Designing a minibinder against flagellar FliJ

This site on the flagellar FliJ protein from Tateyamaria poses a problem of mixed chemistry. Its helices present leucines and a methionine right beside charged and polar side chains, so a binder has to cover nonpolar surface while accommodating the charges around it.

Target sequence: MKELDMLKQLADLKHRHSELALTKLRNRESALRAELKRLQSLAHDTHCLPASDANLRAIGGDIIWLKWLAKNQRSLSIELAQVLAQKESLMAAFRMATGKKAVTEELMAQEALKMKADDRKKRLEQAIDLAQLQQQPRNQ

Starting binder, a helical design of 73 residues: SDVDDILLAVNPDEIDNLLEQIDEVDDFVDDVAEADGDMTEAEVRRKKRKLKRLVRRALRFLRRLRRRWRRSQ

Computed backbone of the complex, before any changes:
């Protein structure tokens, strides 16, 4: 009984730890996707620059800028791939921790039902014993 | 809850140690579950004592972390 309560505490802790780790990773994923979208928009805006004065300065500057954007997009894409791989592993760990927690909770419920059944059985046995004592032969 | 605060605030190395102790408990439970149909009453009692020891060790470590965190508040 106390051992099962202790197991539940550990299962709850592991479940909560995996939940927090997964939340952190999902937040990092969202941030990376948002930054990639921003860089894609900047690259699009660079391709849409007006031709006149911008072309003389921008031929070299735009090429350098677009190259920098592409390098950063590649770096963020690599990090996002790493985050997605970690997310798969953490999701598996979360499912296991959730399963362990659920099994522990089911075992606690089964033990509570068994205790109720045992108590009912004891009270029935006491009632039978009392009834048998009331039926004892008339001995002196 | 204070469990969330402890998990977020305490030294990551100490959280890793706690998780390793919990993993030891999980591995033991899995090993027992694989062998459950073949155990005698004496073996079941011995396995329950070992499980109790492992769980208590992990919970004592958690209590130490909780006390340290509370003192730092």
């Amino acid at each position: 009984m106390k051992e099962l309560d202790m197991l539940k505490q550990l299962a709850d802790l592991k479940h909560r730890h995996s939940e927090l780790a997964l939340t952190k990773l999902r937040n990092r994923e969202s941030a990376l996707r948002a930054e990639l979208k921003r860089l894609q928009s900047l690259a699009h805006d660079t391709h849409c620059l007006p031709a006149s004065d911008a072309n003389l300065r921008a031929i070299g500057g735009d090429i350098i800028w677009l190259k920098w954007l592409a390098k950063n997009q590649r770096s963020l894409s690599i990090e996002l791939a790493q985050v997605l791989a970690q997310k798969e592993s953490l999701m598996a760990a979360f499912r296991m921790a959730t399963g362990k927690k659920a099994v522990t909770e089911e075992l606690m419920a089964q033990e509570a039902l068994k205790m109720k059944a045992d108590d009912r059985k004891k009270r029935l046995e006491q009632a039978i014993d009392l009834a048998q004592l009331q039926q004892q032969p008339r001995n002196q | 809850s204070d469990v969330d605060d402890i998990l977020l605030a305490v030294n990551p190395d100490e959280i890793d140690n706690l998780l390793e102790q919990i993993d030891e408990v999980d591995d033991f439970v899995d090993d027992v579950a694989e062998a459950d149909g073949d155990m005698t009453e004496a073996e079941v009692r011995r396995k329950k004592r070992k499980l109790k020891r492992l769980v208590r060790r992990a919970l004592r470590f958690l209590r130490r972390l909780r006390r340290r965190w509370r003192r730092s508040q």

All structures and binding effects here are computed predictions, not experimental results. Each trial makes one or more replacements in the parent sequence, meaning the best design so far, and is compared with it. Replacements are always in the binder.

1. Problem: The binder's Leu18 and Leu62 rest against target Leu13, and its Leu8 grazes target Leu20. What happens with L8D, L18H and L62Y together? Solution: The combination is predicted to impair binding and is dropped. The variant cannot be placed reliably on the target, so its contacts are unknown. Added polarity near the target's leucines may be costly, but no single replacement can be blamed.

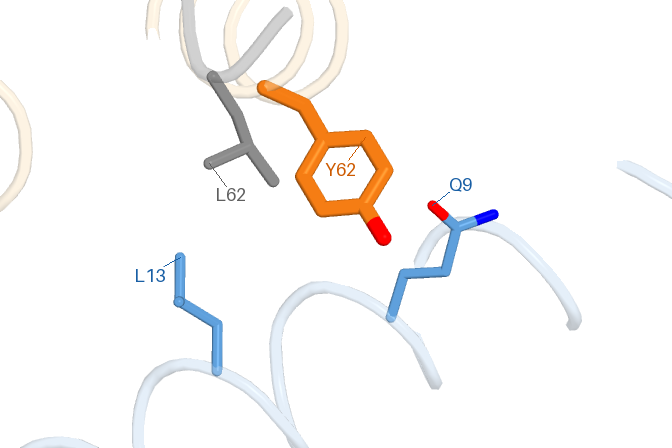
L62Y near target Gln9 and Leu13, with the variant overlaid on the parent's pose; the old side chain is gray, the new one orange and target residues blue. Only one of the repeated predictions is pictured each time, with dashes for its possible hydrogen bonds; the text counts only contacts that most of the models share.

2. Problem: The binder's Leu19 touches target His17, Leu51 touches target Leu7, and Val25 brushes target Leu7 and Leu10. How do L19I, V25A and L51Y fare? Solution: The predicted effect is negative, and the parent sequence stays. No dependable binding arrangement emerges. Branching, shrinking and enlarging side chains all at once may spoil the fit, though their separate effects are unknown.

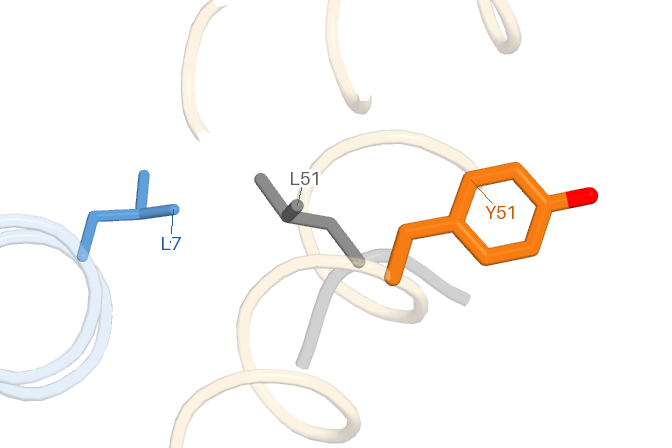
L51Y beside target Leu7, with the variant overlaid on the parent's pose.

3. Problem: The binder's Asp4 and Asp23 form salt bridges with target Arg16 and Lys14 respectively, while Leu51 meets target Leu7. What follows from D4Q, D23N and L51Q? Solution: These replacements are predicted to impair binding and are discarded. The modelled placement is uncertain. Neutral amides cannot form salt bridges, and glutamine is more polar than leucine, so any of them could contribute.

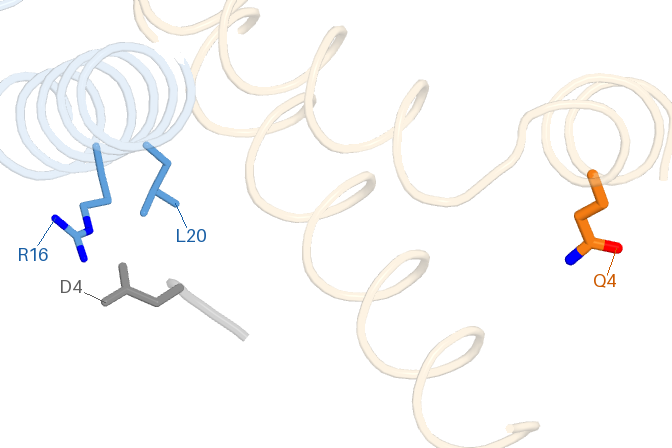
D4Q near target Arg16 and Leu20, with the variant superimposed on the parent's pose.

4. Problem: The binder's Lys52 lies against target Glu3 and forms a salt bridge with it. What does K52F do? Solution: Predicted binding is about the same, so lysine stays. Phe52 still touches target Glu3 but has no charge to pair with it. The bridge probably contributes little, or contact with the ring makes up for it.

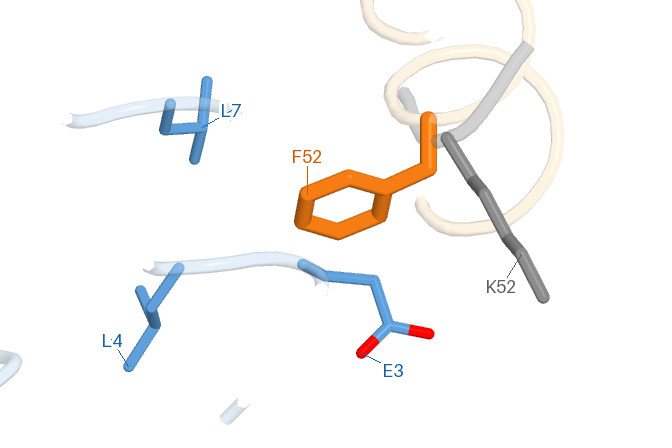
K52F with target Glu3, Leu4 and Leu7.

5. Problem: The binder's Leu7 nestles among target Leu13, Arg16, His17 and Leu20. Its Asp23 pairs with target Lys14, and Leu59 covers target Met6, Gln9 and Leu10. What comes of L7D, D23S and L59K? Solution: The predicted effect is negative, and the set is abandoned. No trustworthy pose is found. Likely causes include placing charges against nonpolar surface and removing a salt bridge, but this trial cannot separate them.

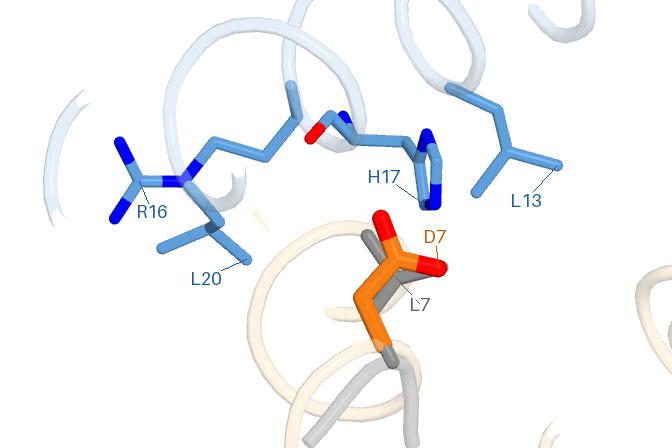
L7D among target Leu13, Arg16, His17 and Leu20, with the variant overlaid on the parent's pose.

6. Problem: With the binder's Leu59 against target Met6, Gln9 and Leu10, what is the effect of L59M alone? Solution: It is predicted to improve binding and joins the parent sequence. Met59 touches the same residues, and its longer, flexible chain may fit them better. Nearby, the salt bridge to target Glu3 passes from the binder's Lys52 to Arg56, while Ile22 loses target Leu13 and Val55 loses target Leu10. The contacts alone do not explain the gain.

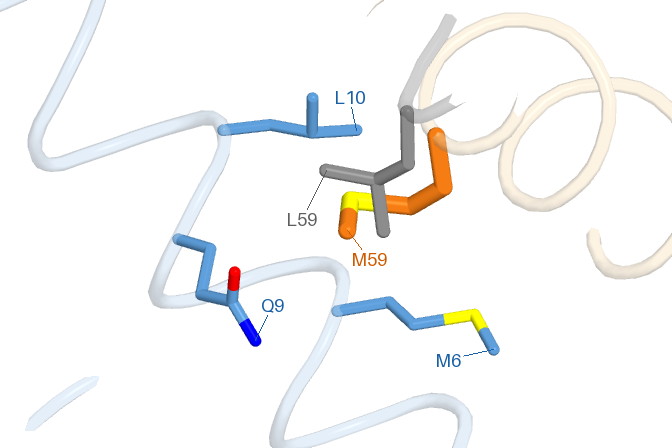
L59M with target Met6, Gln9 and Leu10.

7. Problem: The binder's Leu19 now touches target Lys14 and His17, Ile22 touches target Leu10 and Lys14, and Arg66 hydrogen-bonds to target Gln9. How do L19K, I22P and R66L perform? Solution: They are predicted to impair binding greatly, and none is kept. The variant has no reliable position on the target. Proline may disrupt the binder's second helix, Lys19 may repel target Lys14, and a leucine side chain cannot hydrogen-bond; their shares are unresolved.

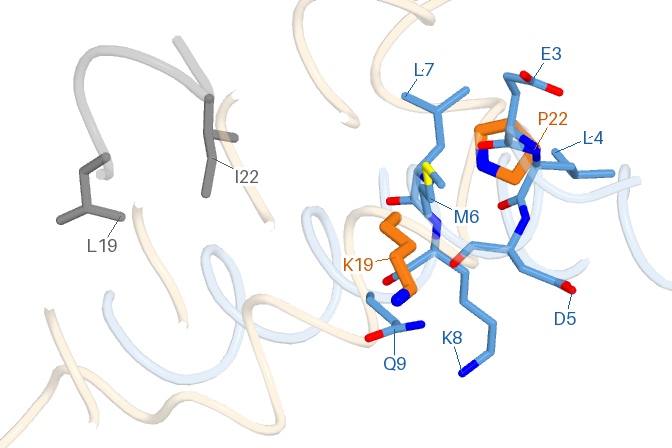
L19K and I22P, with the variant overlaid on the parent's pose and target residues Glu3 through Gln9 drawn.

8. Problem: The binder's Ala33 has no lasting contact with the target. What does A33M change? Solution: The predicted effect is neutral, and alanine remains. Met33 also makes no persistent contact, so in this parent sequence the extra length apparently goes unused.

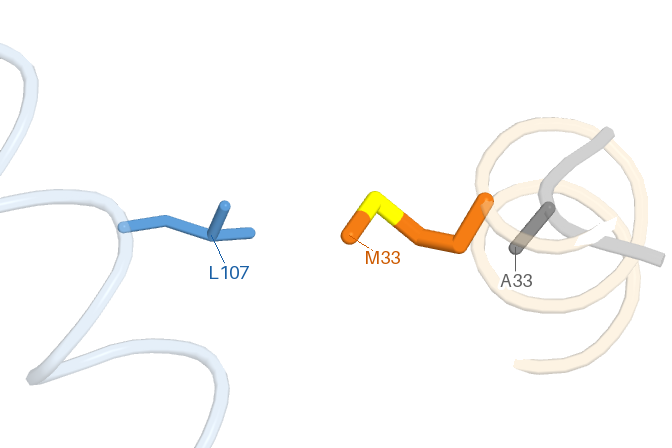
A33M near target Leu107, with the old binder overlaid on the new pose.

9. Problem: The binder's Arg56 forms a salt bridge with target Glu3 and leans on target Met6. What results from R56Y? Solution: Predicted binding hardly moves, and arginine is retained. Tyr56 touches both residues and hydrogen-bonds to target Glu3, while the binder's Lys52 regains its salt bridge there. These interactions seem to compensate for the one removed.

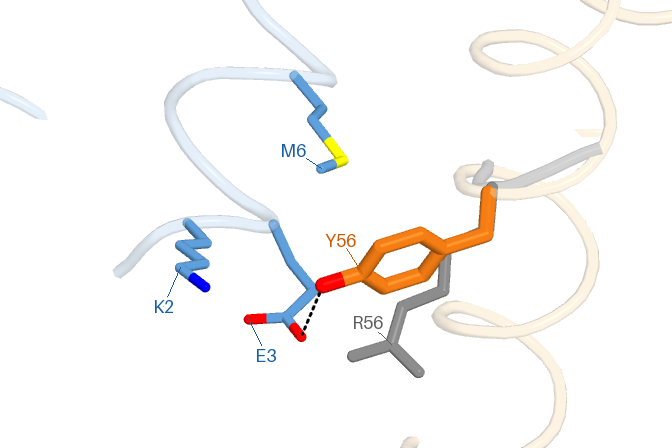
R56Y with target Lys2, Glu3 and Met6.

10. Problem: The binder's Leu19 sits against target Lys14 and His17. How does L19M compare? Solution: The predicted effect is positive, and L19M is carried forward. Met19 keeps those contacts and also reaches target Leu13, probably because its unbranched chain extends farther. The gain comes even though the binder's Val3 loses contact with target Leu13 and Asp26 loses its salt bridge with target Lys14.

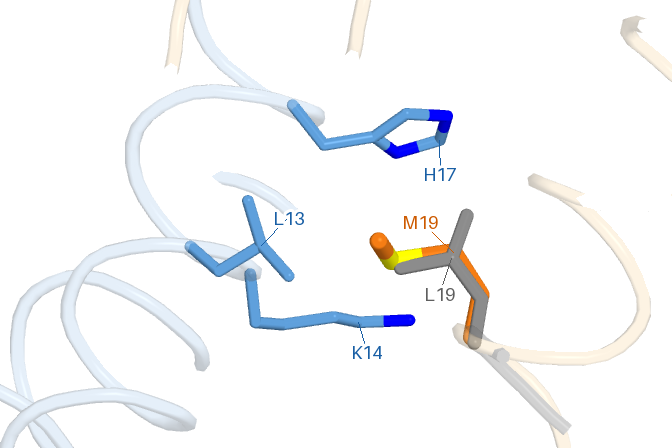
L19M with target Leu13, Lys14 and His17.

11. Problem: The binder's Val44, in its third helix, has no regular partner on the target. What happens with V44R? Solution: No appreciable change in binding is predicted, and valine stays. Arg44 finds no regular partner either, which suggests that this position lies outside the interface.

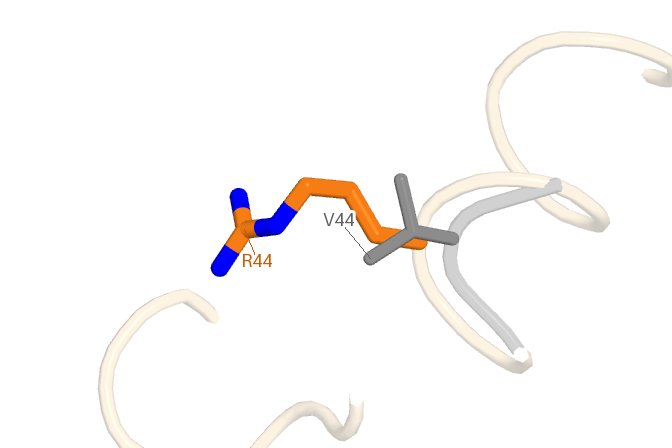
V44R, with no target residue near enough to draw.

12. Problem: The binder's Asp26 rests against target Lys100. What is the effect of D26E? Solution: Binding is predicted to stay about level, so the replacement is not kept. Glu26 touches the same lysine without forming a salt bridge, and the binder's Val55 loses contact with target Leu7. A longer acid appears to offer nothing new here.

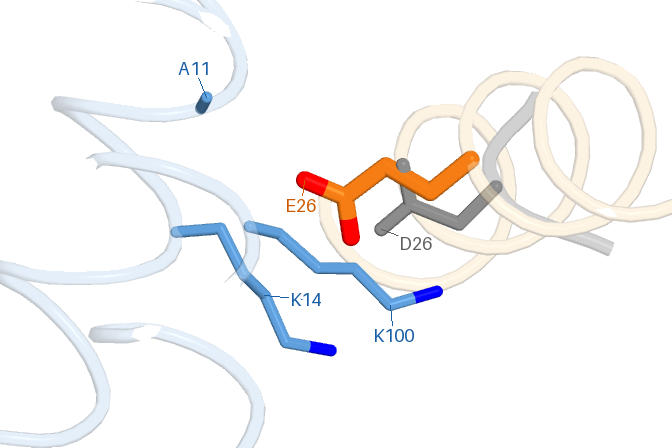
D26E with target Ala11, Lys14 and Lys100.

13. Problem: The binder's Val3 touches target Arg16, Asp26 touches target Lys100, and Ala33 has no lasting contact. What do V3M, D26L and A33M do together? Solution: The combination is predicted to improve binding and becomes the parent sequence. Met3 spans target Leu13 and Arg16. Leu26 meets target Ala11, Lys14 and Lys100, plausibly using the lysines' hydrocarbon stems. Met33 now reaches target Val103, Glu106 and Leu107. Elsewhere in the binder, Asp27 gains a salt bridge with target Lys100, Val29 meets target Leu7, and Ile22 regains target Leu13, while Met59 loses target Gln9. Broader nonpolar coverage is the likely reason. A33M was neutral alone, so its new contacts may depend on the other replacements, but none can be credited individually.

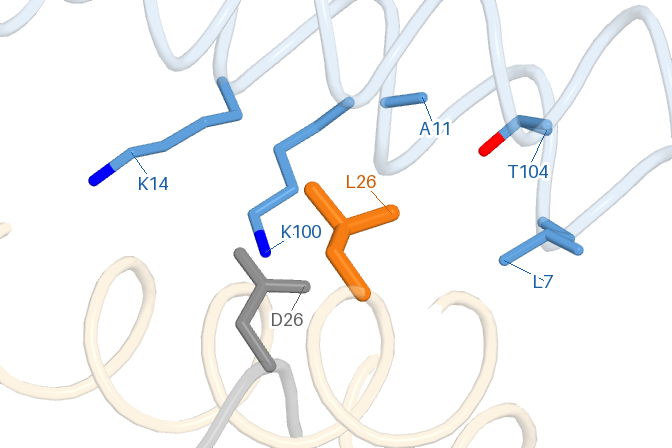
D26L with target Leu7, Ala11, Lys14, Lys100 and Thr104.

14. Problem: The binder's Val44 still has no regular target contact. How does V44R fare in this parent sequence? Solution: The predicted effect is again neutral, and valine is retained. Arg44 remains unengaged. The binder's Lys48 picks up a contact with target Met1, apparently of little consequence.

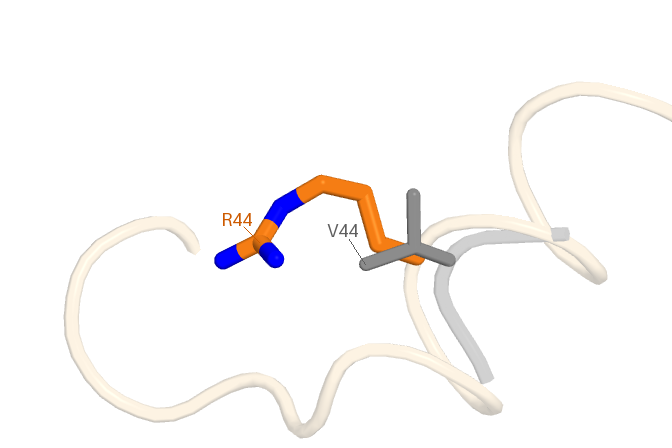
V44R, with no target residue close enough to show.

15. Problem: The binder's Ala58 lies against target Leu10. What follows from A58T? Solution: Predicted binding is essentially unchanged, and alanine stays. Thr58 keeps the contact, while the binder's Met3 loses target Arg16 and Met19 loses target Leu13. There seems to be room for a slightly larger side chain, but no reward for it.

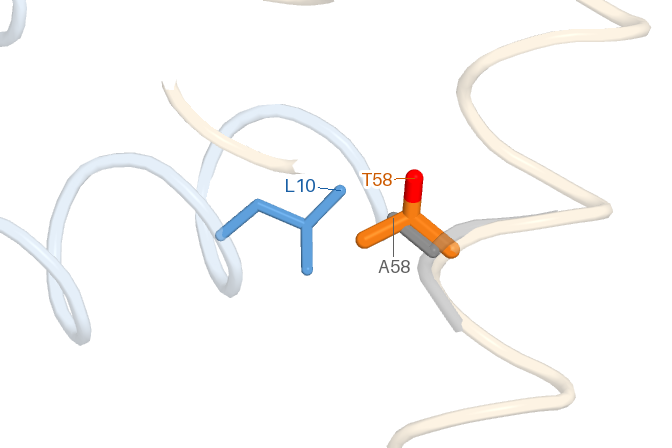
A58T beside target Leu10.

16. Problem: The binder's Leu62 touches target Leu13. What does L62Y do on its own? Solution: It is predicted to make little difference and is not adopted. Tyr62 still covers target Leu13. The binder's Asp4 gains contact with target Arg16 and Leu20, and Met59 with target Gln9, while Met19 loses target Leu13. This tolerance suggests that L8D or L18H caused the setback in trial 1, although the parent sequence has since changed.

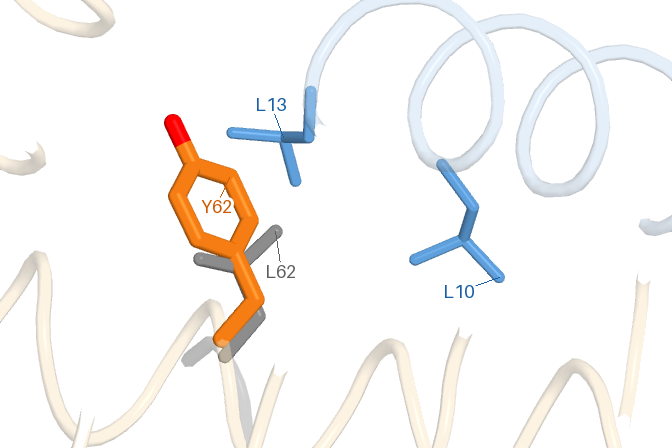
L62Y with target Leu10 and Leu13.

17. Problem: The binder's Met3, Met19 and Ile22 all touch target Leu13. Met3 also meets target Arg16, Met19 target Lys14 and His17, and Ile22 target Leu10 and Lys14. What comes of M3K, M19I and I22M? Solution: The predicted effect is strongly negative, so the parent sequence stands. The variant cannot be positioned with confidence. Lys3 may repel target Arg16, and the other replacements may disturb the fit around target Leu13. Ile19 also featured in the setback of trial 2, but is never tested alone.

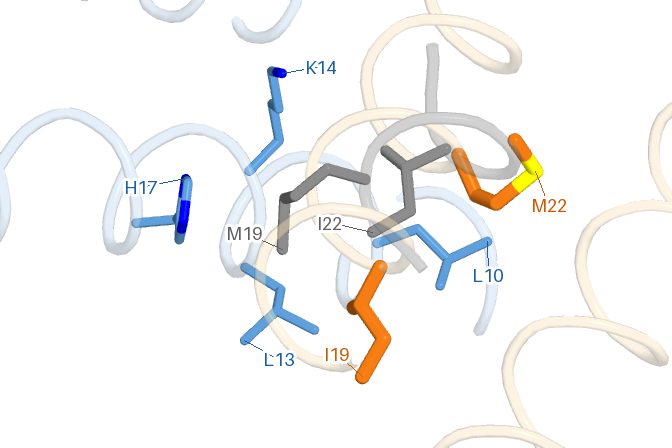
I22M and M19I near target Leu10, Leu13, Lys14 and His17, with the variant overlaid on the parent's pose.

The best design overall comes from trial 13 and carries V3M, L19M, D26L, A33M and L59M. It is predicted to bind far better than the starting design, and its interface is modelled with confidence.

Final sequence: SDMDDILLAVNPDEIDNLMEQIDEVLDFVDDVMEADGDMTEAEVRRKKRKLKRLVRRAMRFLRRLRRRWRRSQ

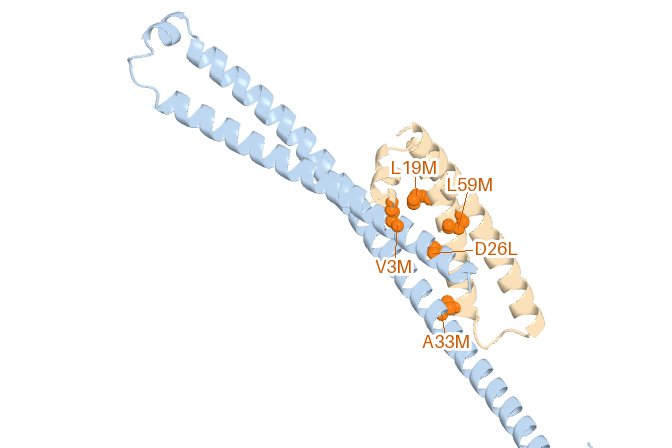
The final complex, with the target pale blue, the binder pale orange and side chains that differ from the start as orange spheres.

Against this target, the predictions favor broad nonpolar coverage of Met6, Leu7, Leu10 and Leu13. In the binder, Met3, Leu7, Met19, Ile22 and Leu62 surround target Leu13, while Val29, Val55, Ala58 and Met59 cover the rest. Methionine at binder positions 19 and 59 has the clearest support, since each helps alone. Met3, Leu26 and Met33 are favored as a group, with Met33 extending the interface to target Val103 and Leu107.

Around this core, the favored design sets acids against the target's bases: binder Asp4 with Arg16, Asp23 with Lys14, and Asp27 and Asp30 with Lys100. Target Glu3 is less demanding, as an aromatic residue is tolerated at either binder position 52 or 56. Binder position 58 accepts threonine and 62 accepts tyrosine, while arginine at 44 adds nothing.

The predictions argue against charges at binder positions 3, 7, 19 and 59, proline or other reshaping around 19 and 22, and removal of the acids at 4 and 23. These cautions all come from combined replacements, so each is less certain than a result from a single one.